Researcher: What are the two sequences?

Modeller: The target is a DUF7344 domain-containing protein from Haladaptatus halobius: MTLCKHTTHDIPVDALMKVLTDPCRRTVLSYLRTKDTDIAILDELAGYVQNNVEAIRSHYQAQIVLVHQHLPALADHRLIEYDTRHQTIRYRESTVGEAFLKVTAQGE

The starting binder is a nanobody, numbered sequentially rather than by an antibody scheme: QVQLQESGGGLVQAGGSLRLSCTTSGLNPSDYSHSWFRQAPGEEREFVGAILRSGGSTDYADSVKGRFTISRDNAKNTFYLQMNSLKTEDTAVYYCAALNLNLLGSSNPYRYWGQGTQVTVSS

Predicted structure:
Amino acid sequence: MTLCKHTTHDIPVDALMKVLTDPCRRTVLSYLRTKDTDIAILDELAGYVQNNVEAIRSHYQAQIVLVHQHLPALADHRLIEYDTRHQTIRYRESTVGEAFLKVTAQGE
Amino acid sequence: QVQLQESGGGLVQAGGSLRLSCTTSGLNPSDYSHSWFRQAPGEEREFVGAILRSGGSTDYADSVKGRFTISRDNAKNTFYLQMNSLKTEDTAVYYCAALNLNLLGSSNPYRYWGQGTQVTVSS
Repeated sequence: MTLCKHTTHDIPVDALMKVLTDPCRRTVLSYLRTKDTDIAILDELAGYVQNNVEAIRSHYQAQIVLVHQHLPALADHRLIEYDTRHQTIRYRESTVGEAFLKVTAQGE
Repeated sequence: QVQLQESGGGLVQAGGSLRLSCTTSGLNPSDYSHSWFRQAPGEEREFVGAILRSGGSTDYADSVKGRFTISRDNAKNTFYLQMNSLKTEDTAVYYCAALNLNLLGSSNPYRYWGQGTQVTVSS
């Protein structure tokens, strides 16, 4: 039986900064933070990313990079919960993540 | 069991060309979209381009548009990345990937990665 380590809401600032330099990942978190519910499905997220990230040229590209790259990266750092069975994405609030997102949204 | 295997990487001079292959087994190519990603040392993996599961339109990252072309050979179950006008910043490990969004929410795997092939562009 392997002992499970759980991670608190606070993640290392250096890791957070690196993860959130990517505009697609910031856009995902900004969207999830502002929803009335804290759950999104992939298709709605892909549409939002396509409309709000200049480097993303199509809905298909958005789905590809979200599923292969960005959602796993955000989940690994516990900024979201990504349930691949139900294809739902849930925001996980953290003290450091909230501070970073507020600064980047206000100051760009 | 689905397997993706990249090949065709190597050393090439700037301005040159190289064709990468991704041979697939255990999947029906028409059921998947296929894409190429690349990862330079110390960087995150980045999207290069994709071909739709029907073989239709492809999307390419701005950094490679006009220089790289994705194609397929259904008889060989192989996808290609033709890279022309190579630059030193194209140096990376190149990965092929497959995705079937219709399998989301099922117990079947919906995405796959290959192991990667090194491309080195020297000046």

All structures here are computed models, and the binding outcomes are predictions drawn from them, not measurements.

Researcher: Where does the nanobody sit?

Modeller: Mainly along the target helix bearing Tyr60, Ile64, Val67 and His68. The binder's framework residues Phe37 and Phe47 rest against it, while Glu44 and Asp62 form salt bridges with target Arg25 and Arg57. CDR3 reaches across to target Leu42, Thr84 and Gln87. Each step is compared with the reference, the best design so far.

Researcher: Does Ser33→Asp, in the binder's CDR1, cost us anything in binding?

Modeller: No, predicted binding holds. Serine only grazes target Ile64, whereas aspartate lies against Tyr60, and binder Leu101 picks up target Leu42. These contacts bring no clear advantage, so the starting design remains the reference.

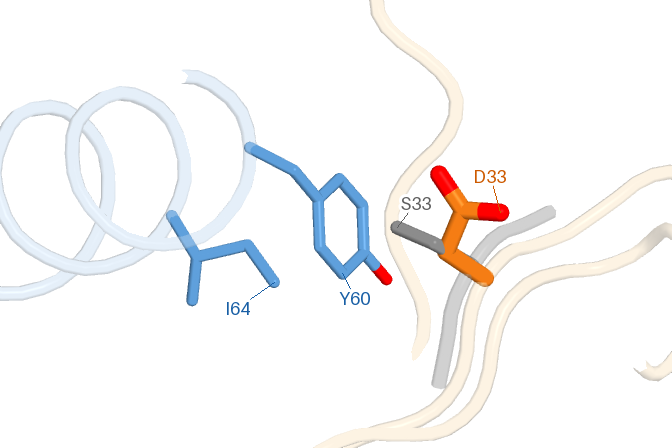
Ser33→Asp near Tyr60 and Ile64, with the old side chain gray, the new one orange and target residues blue. Dashes in these pictures mark polar contacts in a single prediction; a bond that most other predictions lack is treated as absent in the text.

Researcher: What verdict would you give Ser33→Leu?

Modeller: Very unfavourable; predicted binding drops sharply. A greasy side chain might seem a natural partner for target Ile64, but the complex no longer has a reliable placement. Leucine may be too bulky here.

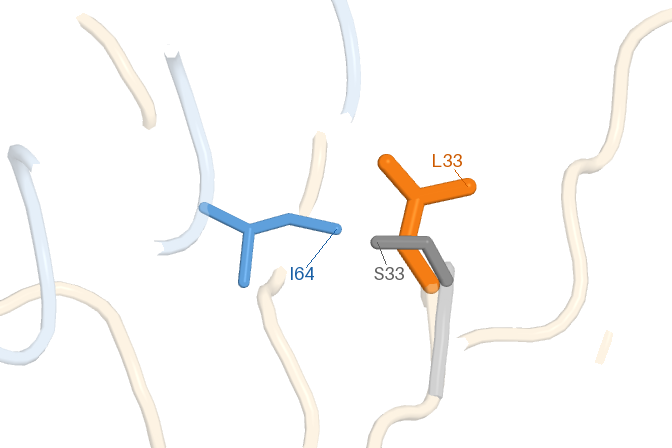
Ser33→Leu overlaid on the reference pose, beside target Ile64.

Researcher: Is Ser33→Ile worth synthesizing for tighter binding?

Modeller: No, it probably binds far worse. Again the docking becomes uncertain. With serine and aspartate tolerated, I infer that this position beside target Ile64 prefers something small and polar.

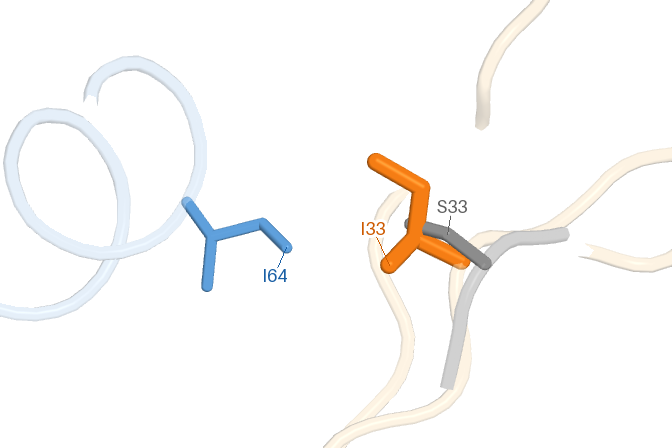
Ser33→Ile overlaid on the reference pose, beside target Ile64.

Researcher: Does Ala98→Glu, at the base of CDR3, outperform the reference?

Modeller: No, it is predicted to underperform badly. Alanine just brushes target His68, and glutamate leaves no convincing complex. A longer, charged side chain may disturb the foot of the loop.

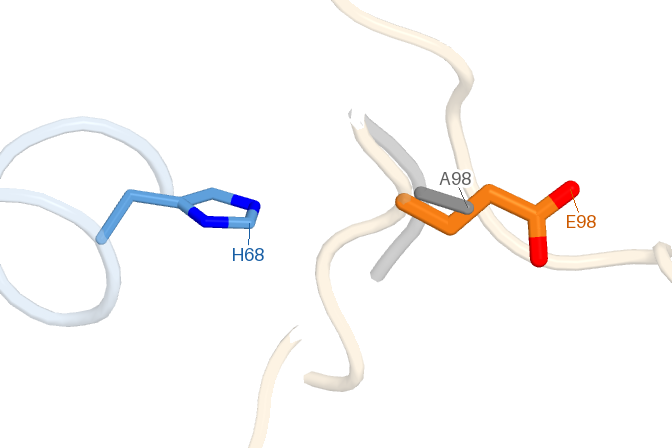
Ala98→Glu overlaid on the reference pose, beside target His68.

Researcher: Is there a cost to Ala50→Pro in CDR2?

Modeller: Yes, a large predicted loss. Alanine makes only slight contact with target Ile64, yet the proline variant finds no dependable fit. Proline restricts the backbone and lacks an amide hydrogen, so it may distort the strand leading into CDR2.

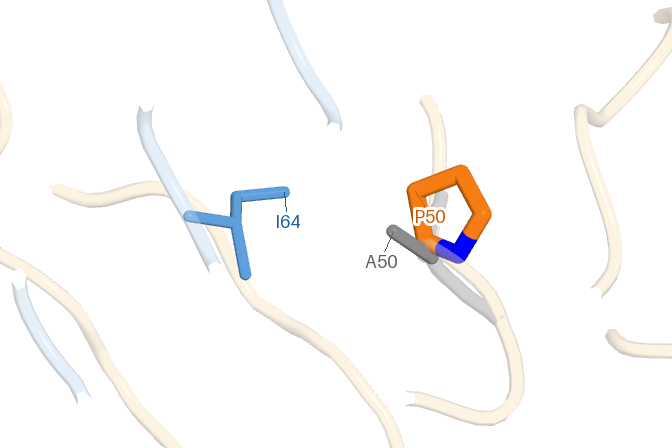
Ala50→Pro overlaid on the reference pose, beside target Ile64.

Researcher: How do you judge Ser33→Asp together with Pro109→Arg in CDR3?

Modeller: Favourable; predicted binding goes up, and both swaps enter the reference. Neither new residue touches the target consistently, though an unfavourable approach between binder Lys65 and target Arg57, both positive, disappears. Asp33 alone is neutral, which points to Arg109 or the combination, but their own contacts don't explain the gain.

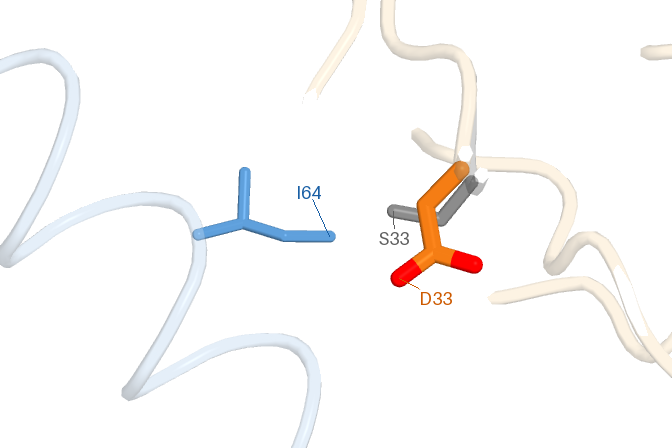
Ser33→Asp beside target Ile64.

Researcher: Is Ser30→Phe with Asp33→Ile, both in CDR1, worth making?

Modeller: No, expect much weaker binding. Neither original residue has a lasting target contact, yet the variant has no trustworthy pose. Ile33 is already damaging alone in the starting design, so this says little about Phe30.

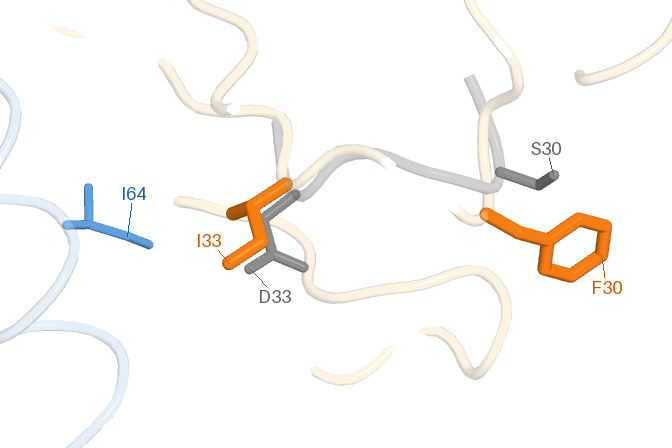
Asp33→Ile and Ser30→Phe overlaid on the reference pose, with target Ile64.

Researcher: Does Asp59→Gly in CDR2, with Gly105→Asn in CDR3, beat the reference?

Modeller: No, it falls far behind in the predictions. In the reference, Asp59 hydrogen-bonds to target Ser58, and Gly105 makes a backbone-to-backbone hydrogen bond with target Thr84. The variant cannot be placed with confidence, and either swap could be responsible.

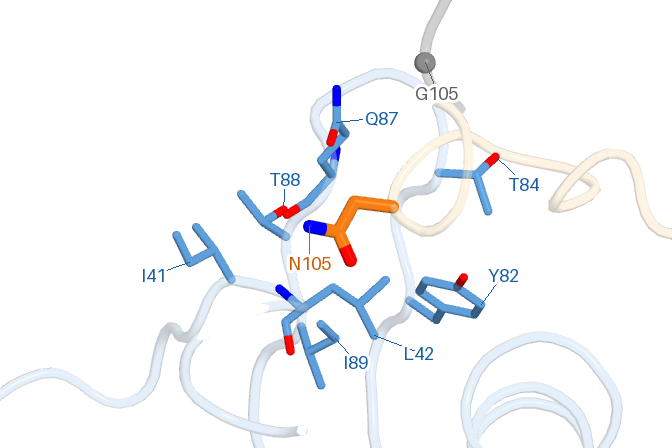
Gly105→Asn overlaid on the reference pose, with target residues including Tyr82, Thr84 and Gln87.

Researcher: Do Leu99→Ile and Gly105→Arg, both in CDR3, cost us anything?

Modeller: Yes, predicted binding falls steeply. Ile99 keeps leucine's contacts with target Ile64, Val67 and His68. Arg105 leans on target Arg85 and Gln87 in place of glycine's backbone bond to Thr84. Binder Leu104 gains Val67 but loses its backbone bond to Gln87, and binder Ala97 leaves His68. The loop seems to sit differently, though I can't blame one swap.

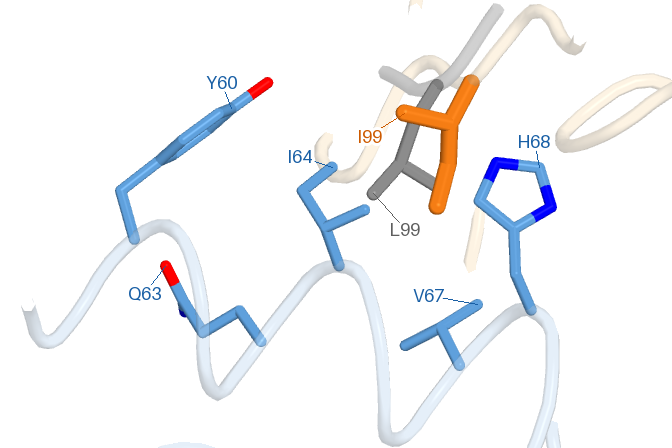
Leu99→Ile with target Tyr60, Gln63, Ile64, Val67 and His68.

Researcher: What is your verdict on Arg111→Leu in CDR3?

Modeller: Strongly unfavourable for predicted binding. Arginine lies against target His68 and hydrogen-bonds to the backbone of Val67; with leucine, no well-defined complex emerges. The lost bond or the added hydrophobic bulk could matter, and this swap can't distinguish them.

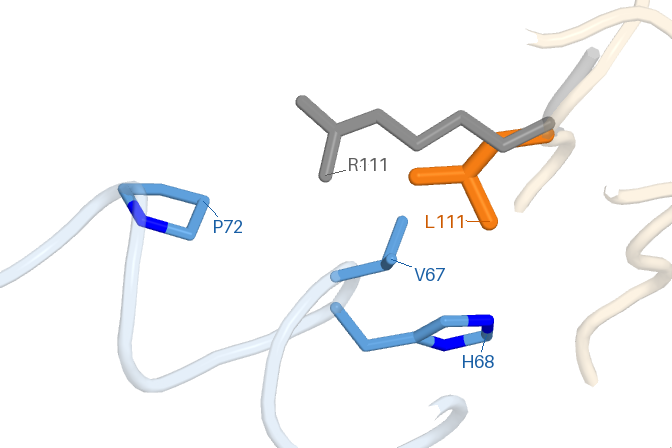
Arg111→Leu with target Val67, His68 and Pro72.

Researcher: Would Leu99→Asn be worth synthesizing?

Modeller: No, it is likely to bind much worse. Leucine covers target Ile64, Val67 and His68, while asparagine retains only Ile64. The nanobody shifts, binder Leu104 lets go of target Thr84 and Gln87, and binder Lys65 again nears target Arg57. A polar amide seems poorly suited to this largely hydrophobic patch.

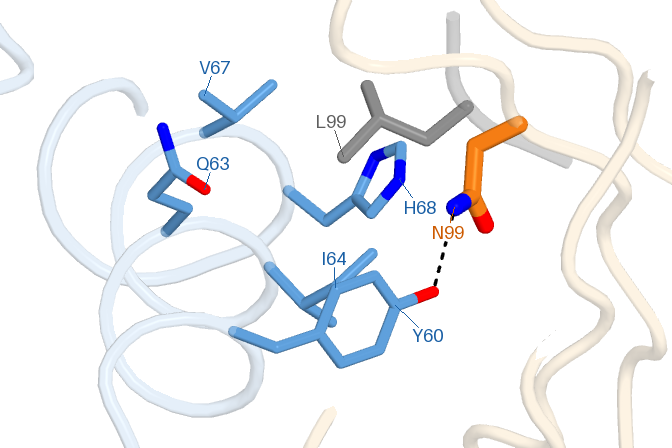
Leu99→Asn with target Tyr60, Gln63, Ile64, Val67 and His68.

Researcher: Does Asp59→Tyr with Ala97→Ser in CDR3 outperform the reference?

Modeller: No, it computes as far weaker, with no secure docking. Tyrosine replaces the carboxylate bonded to target Ser58, and serine adds a hydroxyl where alanine meets target His68. Either could be disruptive.

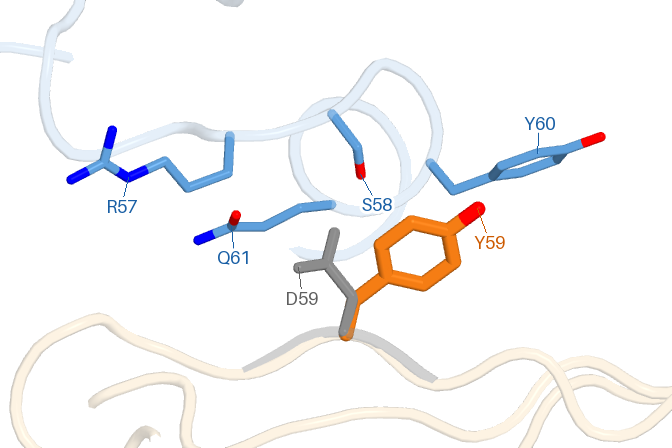
Asp59→Tyr overlaid on the reference pose, with target Arg57, Ser58, Tyr60 and Gln61.

Researcher: Do we pay anything for Leu101→Ala in CDR3?

Modeller: No, modelled binding holds, and the reference stays. Alanine gives up leucine's contacts with target Leu42 and Gln63, and the backbone bonds from binder residues 104 and 105 also go. New contacts may compensate: binder Ala50 meets target Tyr60, Leu103 meets Gln87, and Leu104 meets His86.

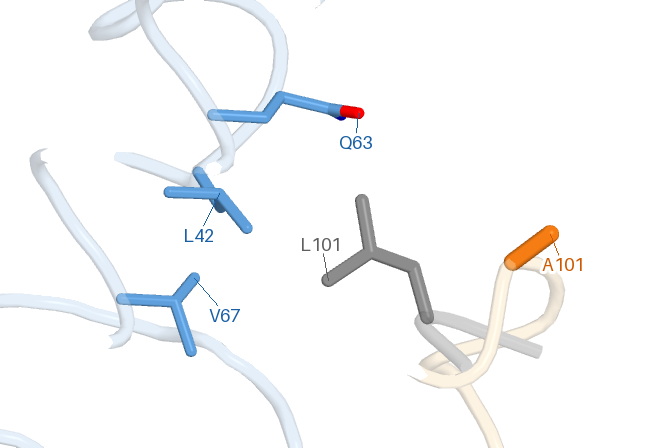
Leu101→Ala with target Leu42, Gln63 and Val67.

Researcher: How would you rate Leu52→Tyr in CDR2?

Modeller: Favourable; predicted binding rises, and this becomes the reference. Tyrosine keeps leucine's contact with target Tyr60 and adds a hydrogen bond to the backbone of Gln61, which binder Asp59 now also touches. The gain plausibly comes from combining a ring for packing with a hydroxyl for bonding.

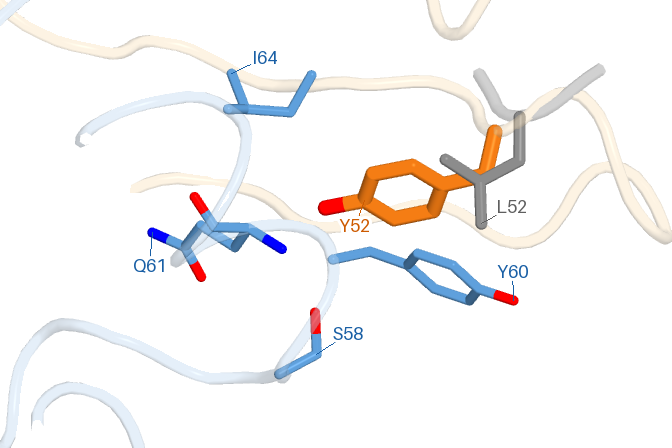
Leu52→Tyr with target Ser58, Tyr60, Gln61 and Ile64.

Researcher: Is Leu104→Phe in CDR3 worth making for tighter binding?

Modeller: Probably not; predicted binding looks unchanged, so leucine stays. Phenylalanine retains the contacts with target Thr84 and Gln87, reaches Leu42 and Tyr82, and makes a backbone hydrogen bond to Gln87. Covering more surface brings no evident benefit here.

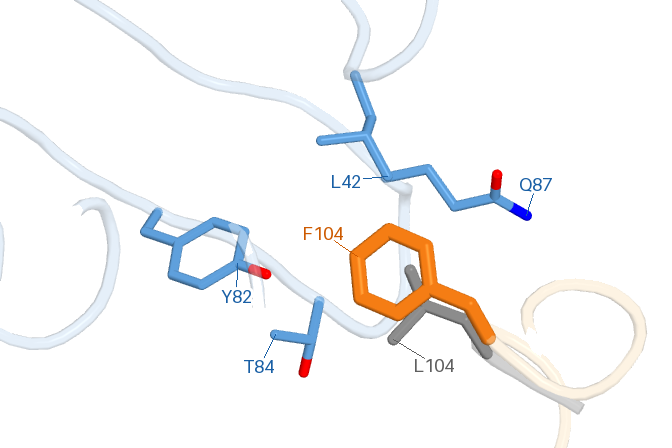
Leu104→Phe with target Leu42, Tyr82, Thr84 and Gln87.

Researcher: Does Leu104→Gly do better than the reference?

Modeller: No, they are predicted to perform alike, and we keep leucine. Glycine merely skims target Arg85, and binder Gly105 loses its bond to Thr84, while binder Ser35 and Leu101 gain target Ile64 and Gln87 respectively. Since both extremes of size are tolerated, side chain 104 appears to contribute little overall.

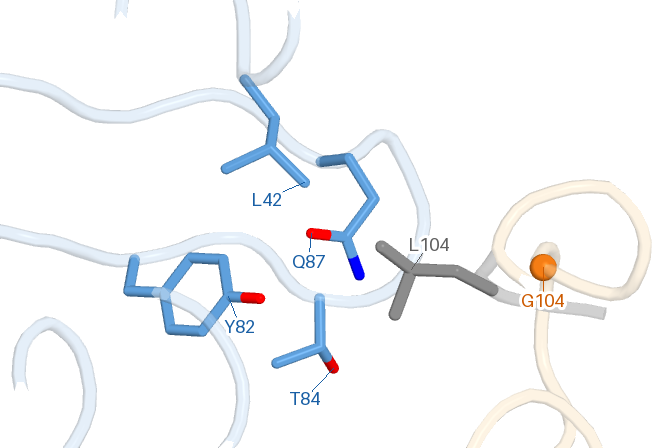
Leu104→Gly with target Leu42, Tyr82, Thr84 and Gln87.

Researcher: Does Asp59→Gln with Arg111→Met cost us binding?

Modeller: Yes, heavily in the predictions, and the pose becomes uncertain. In this reference, Asp59 bonds to target Ser58 and touches Gln61, while Arg111 only brushes Val67, His68 and Pro72. Every replacement of Asp59 fares badly, but always alongside another swap, so its importance is unproven.

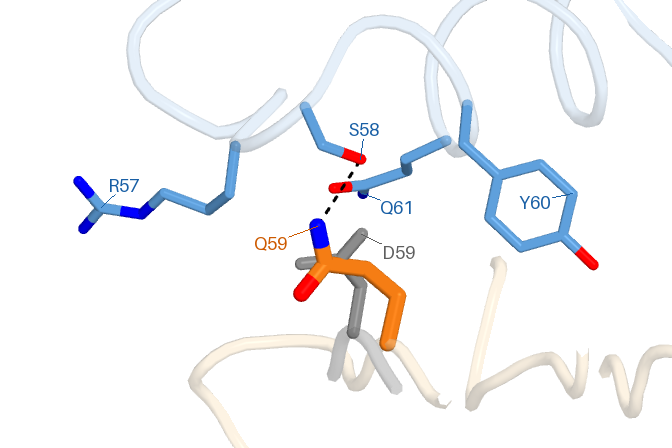
Asp59→Gln overlaid on the reference pose, with target Arg57, Ser58, Tyr60 and Gln61.

Researcher: And your verdict on Arg111→Gly?

Modeller: Favourable; modelled binding improves, giving a new reference. Glycine hardly touches target His68, but its neighbours rearrange. Binder Tyr110 makes a backbone hydrogen bond to His68, Arg109 bonds to the backbone of target Tyr82, and Leu101 takes over from Tyr110 against Val67. Gly105's bond to Thr84 is lost.

So arginine itself is dispensable here. Glycine may give the loop room and flexibility that leucine would not, although Arg111→Leu is judged against an earlier reference.

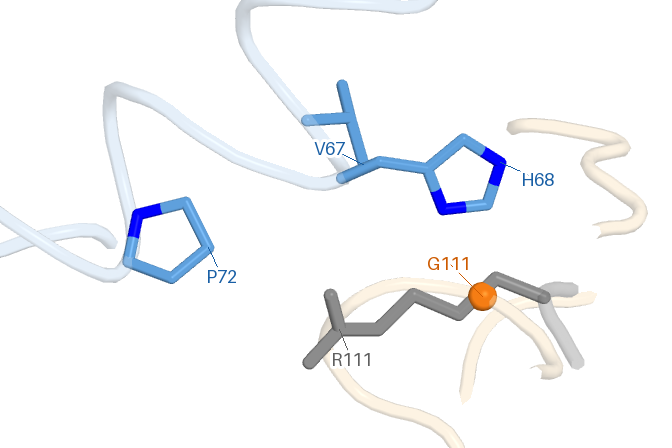
Arg111→Gly with target Val67, His68 and Pro72.

Researcher: Is Leu101→Phe with Tyr112→Phe, both in CDR3, worth synthesizing?

Modeller: No, it probably binds worse, so neither is kept. Phe101 still meets target Leu42 but trades Val67 for Gln63. Residue 112 only grazes target His68, with or without its hydroxyl. Losing Val67 might matter, but the two swaps can't be separated.

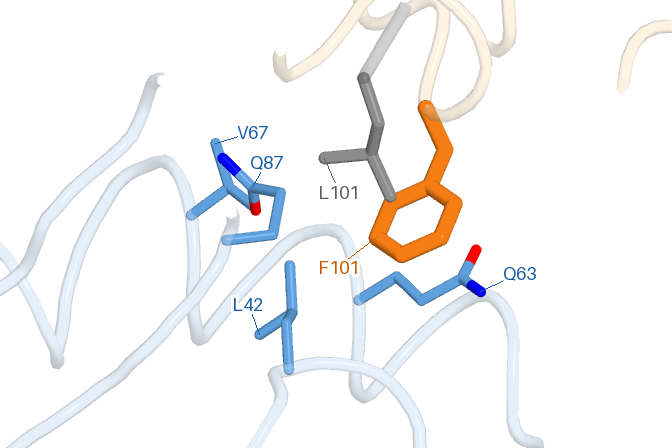
Leu101→Phe with target Leu42, Gln63, Val67 and Gln87.

Researcher: Which design comes out best overall?

Modeller: The one carrying Ser33→Asp, Leu52→Tyr, Pro109→Arg and Arg111→Gly: QVQLQESGGGLVQAGGSLRLSCTTSGLNPSDYDHSWFRQAPGEEREFVGAIYRSGGSTDYADSVKGRFTISRDNAKNTFYLQMNSLKTEDTAVYYCAALNLNLLGSSNRYGYWGQGTQVTVSS

It is predicted to bind far better than the start, with a confidently modelled interface, although binder Lys65 again lies near target Arg57.

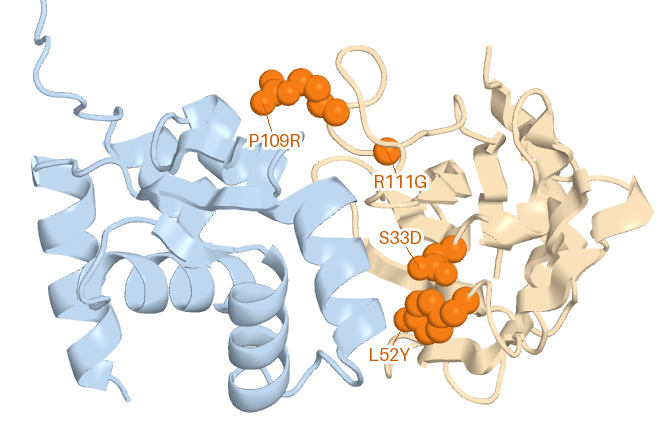
The final complex, with the target pale blue, the binder pale orange and changed side chains as orange spheres.

Researcher: What does this target want from a binder?

Modeller: The predictions favor hydrophobic cover over the target helix from Ile64 to His68. Binder Leu99 is central, accompanied by Ala97 and the framework aromatics Phe37, Phe47 and Trp113, though those aromatics are never varied.

Around that core, they favor tyrosine at binder position 52, against target Tyr60 and bonded to Gln61's backbone. Glycine at 111 appears to help Arg109 and Tyr110 make hydrogen bonds to target Tyr82 and His68. It seems prudent to retain binder Asp59 for target Ser58, and the salt bridges from Glu44 and Asp62 to the target's arginines.

On the binder, the models favor a small polar residue at 33 and argue against leucine or isoleucine there, proline at 50, glutamate at 98, asparagine at 99 and leucine at 111. Replacing Gly105 is suspect, though only seen in pairs. Position 104 is forgiving and 101 accepts alanine, but extra bulk at either shows no predicted benefit.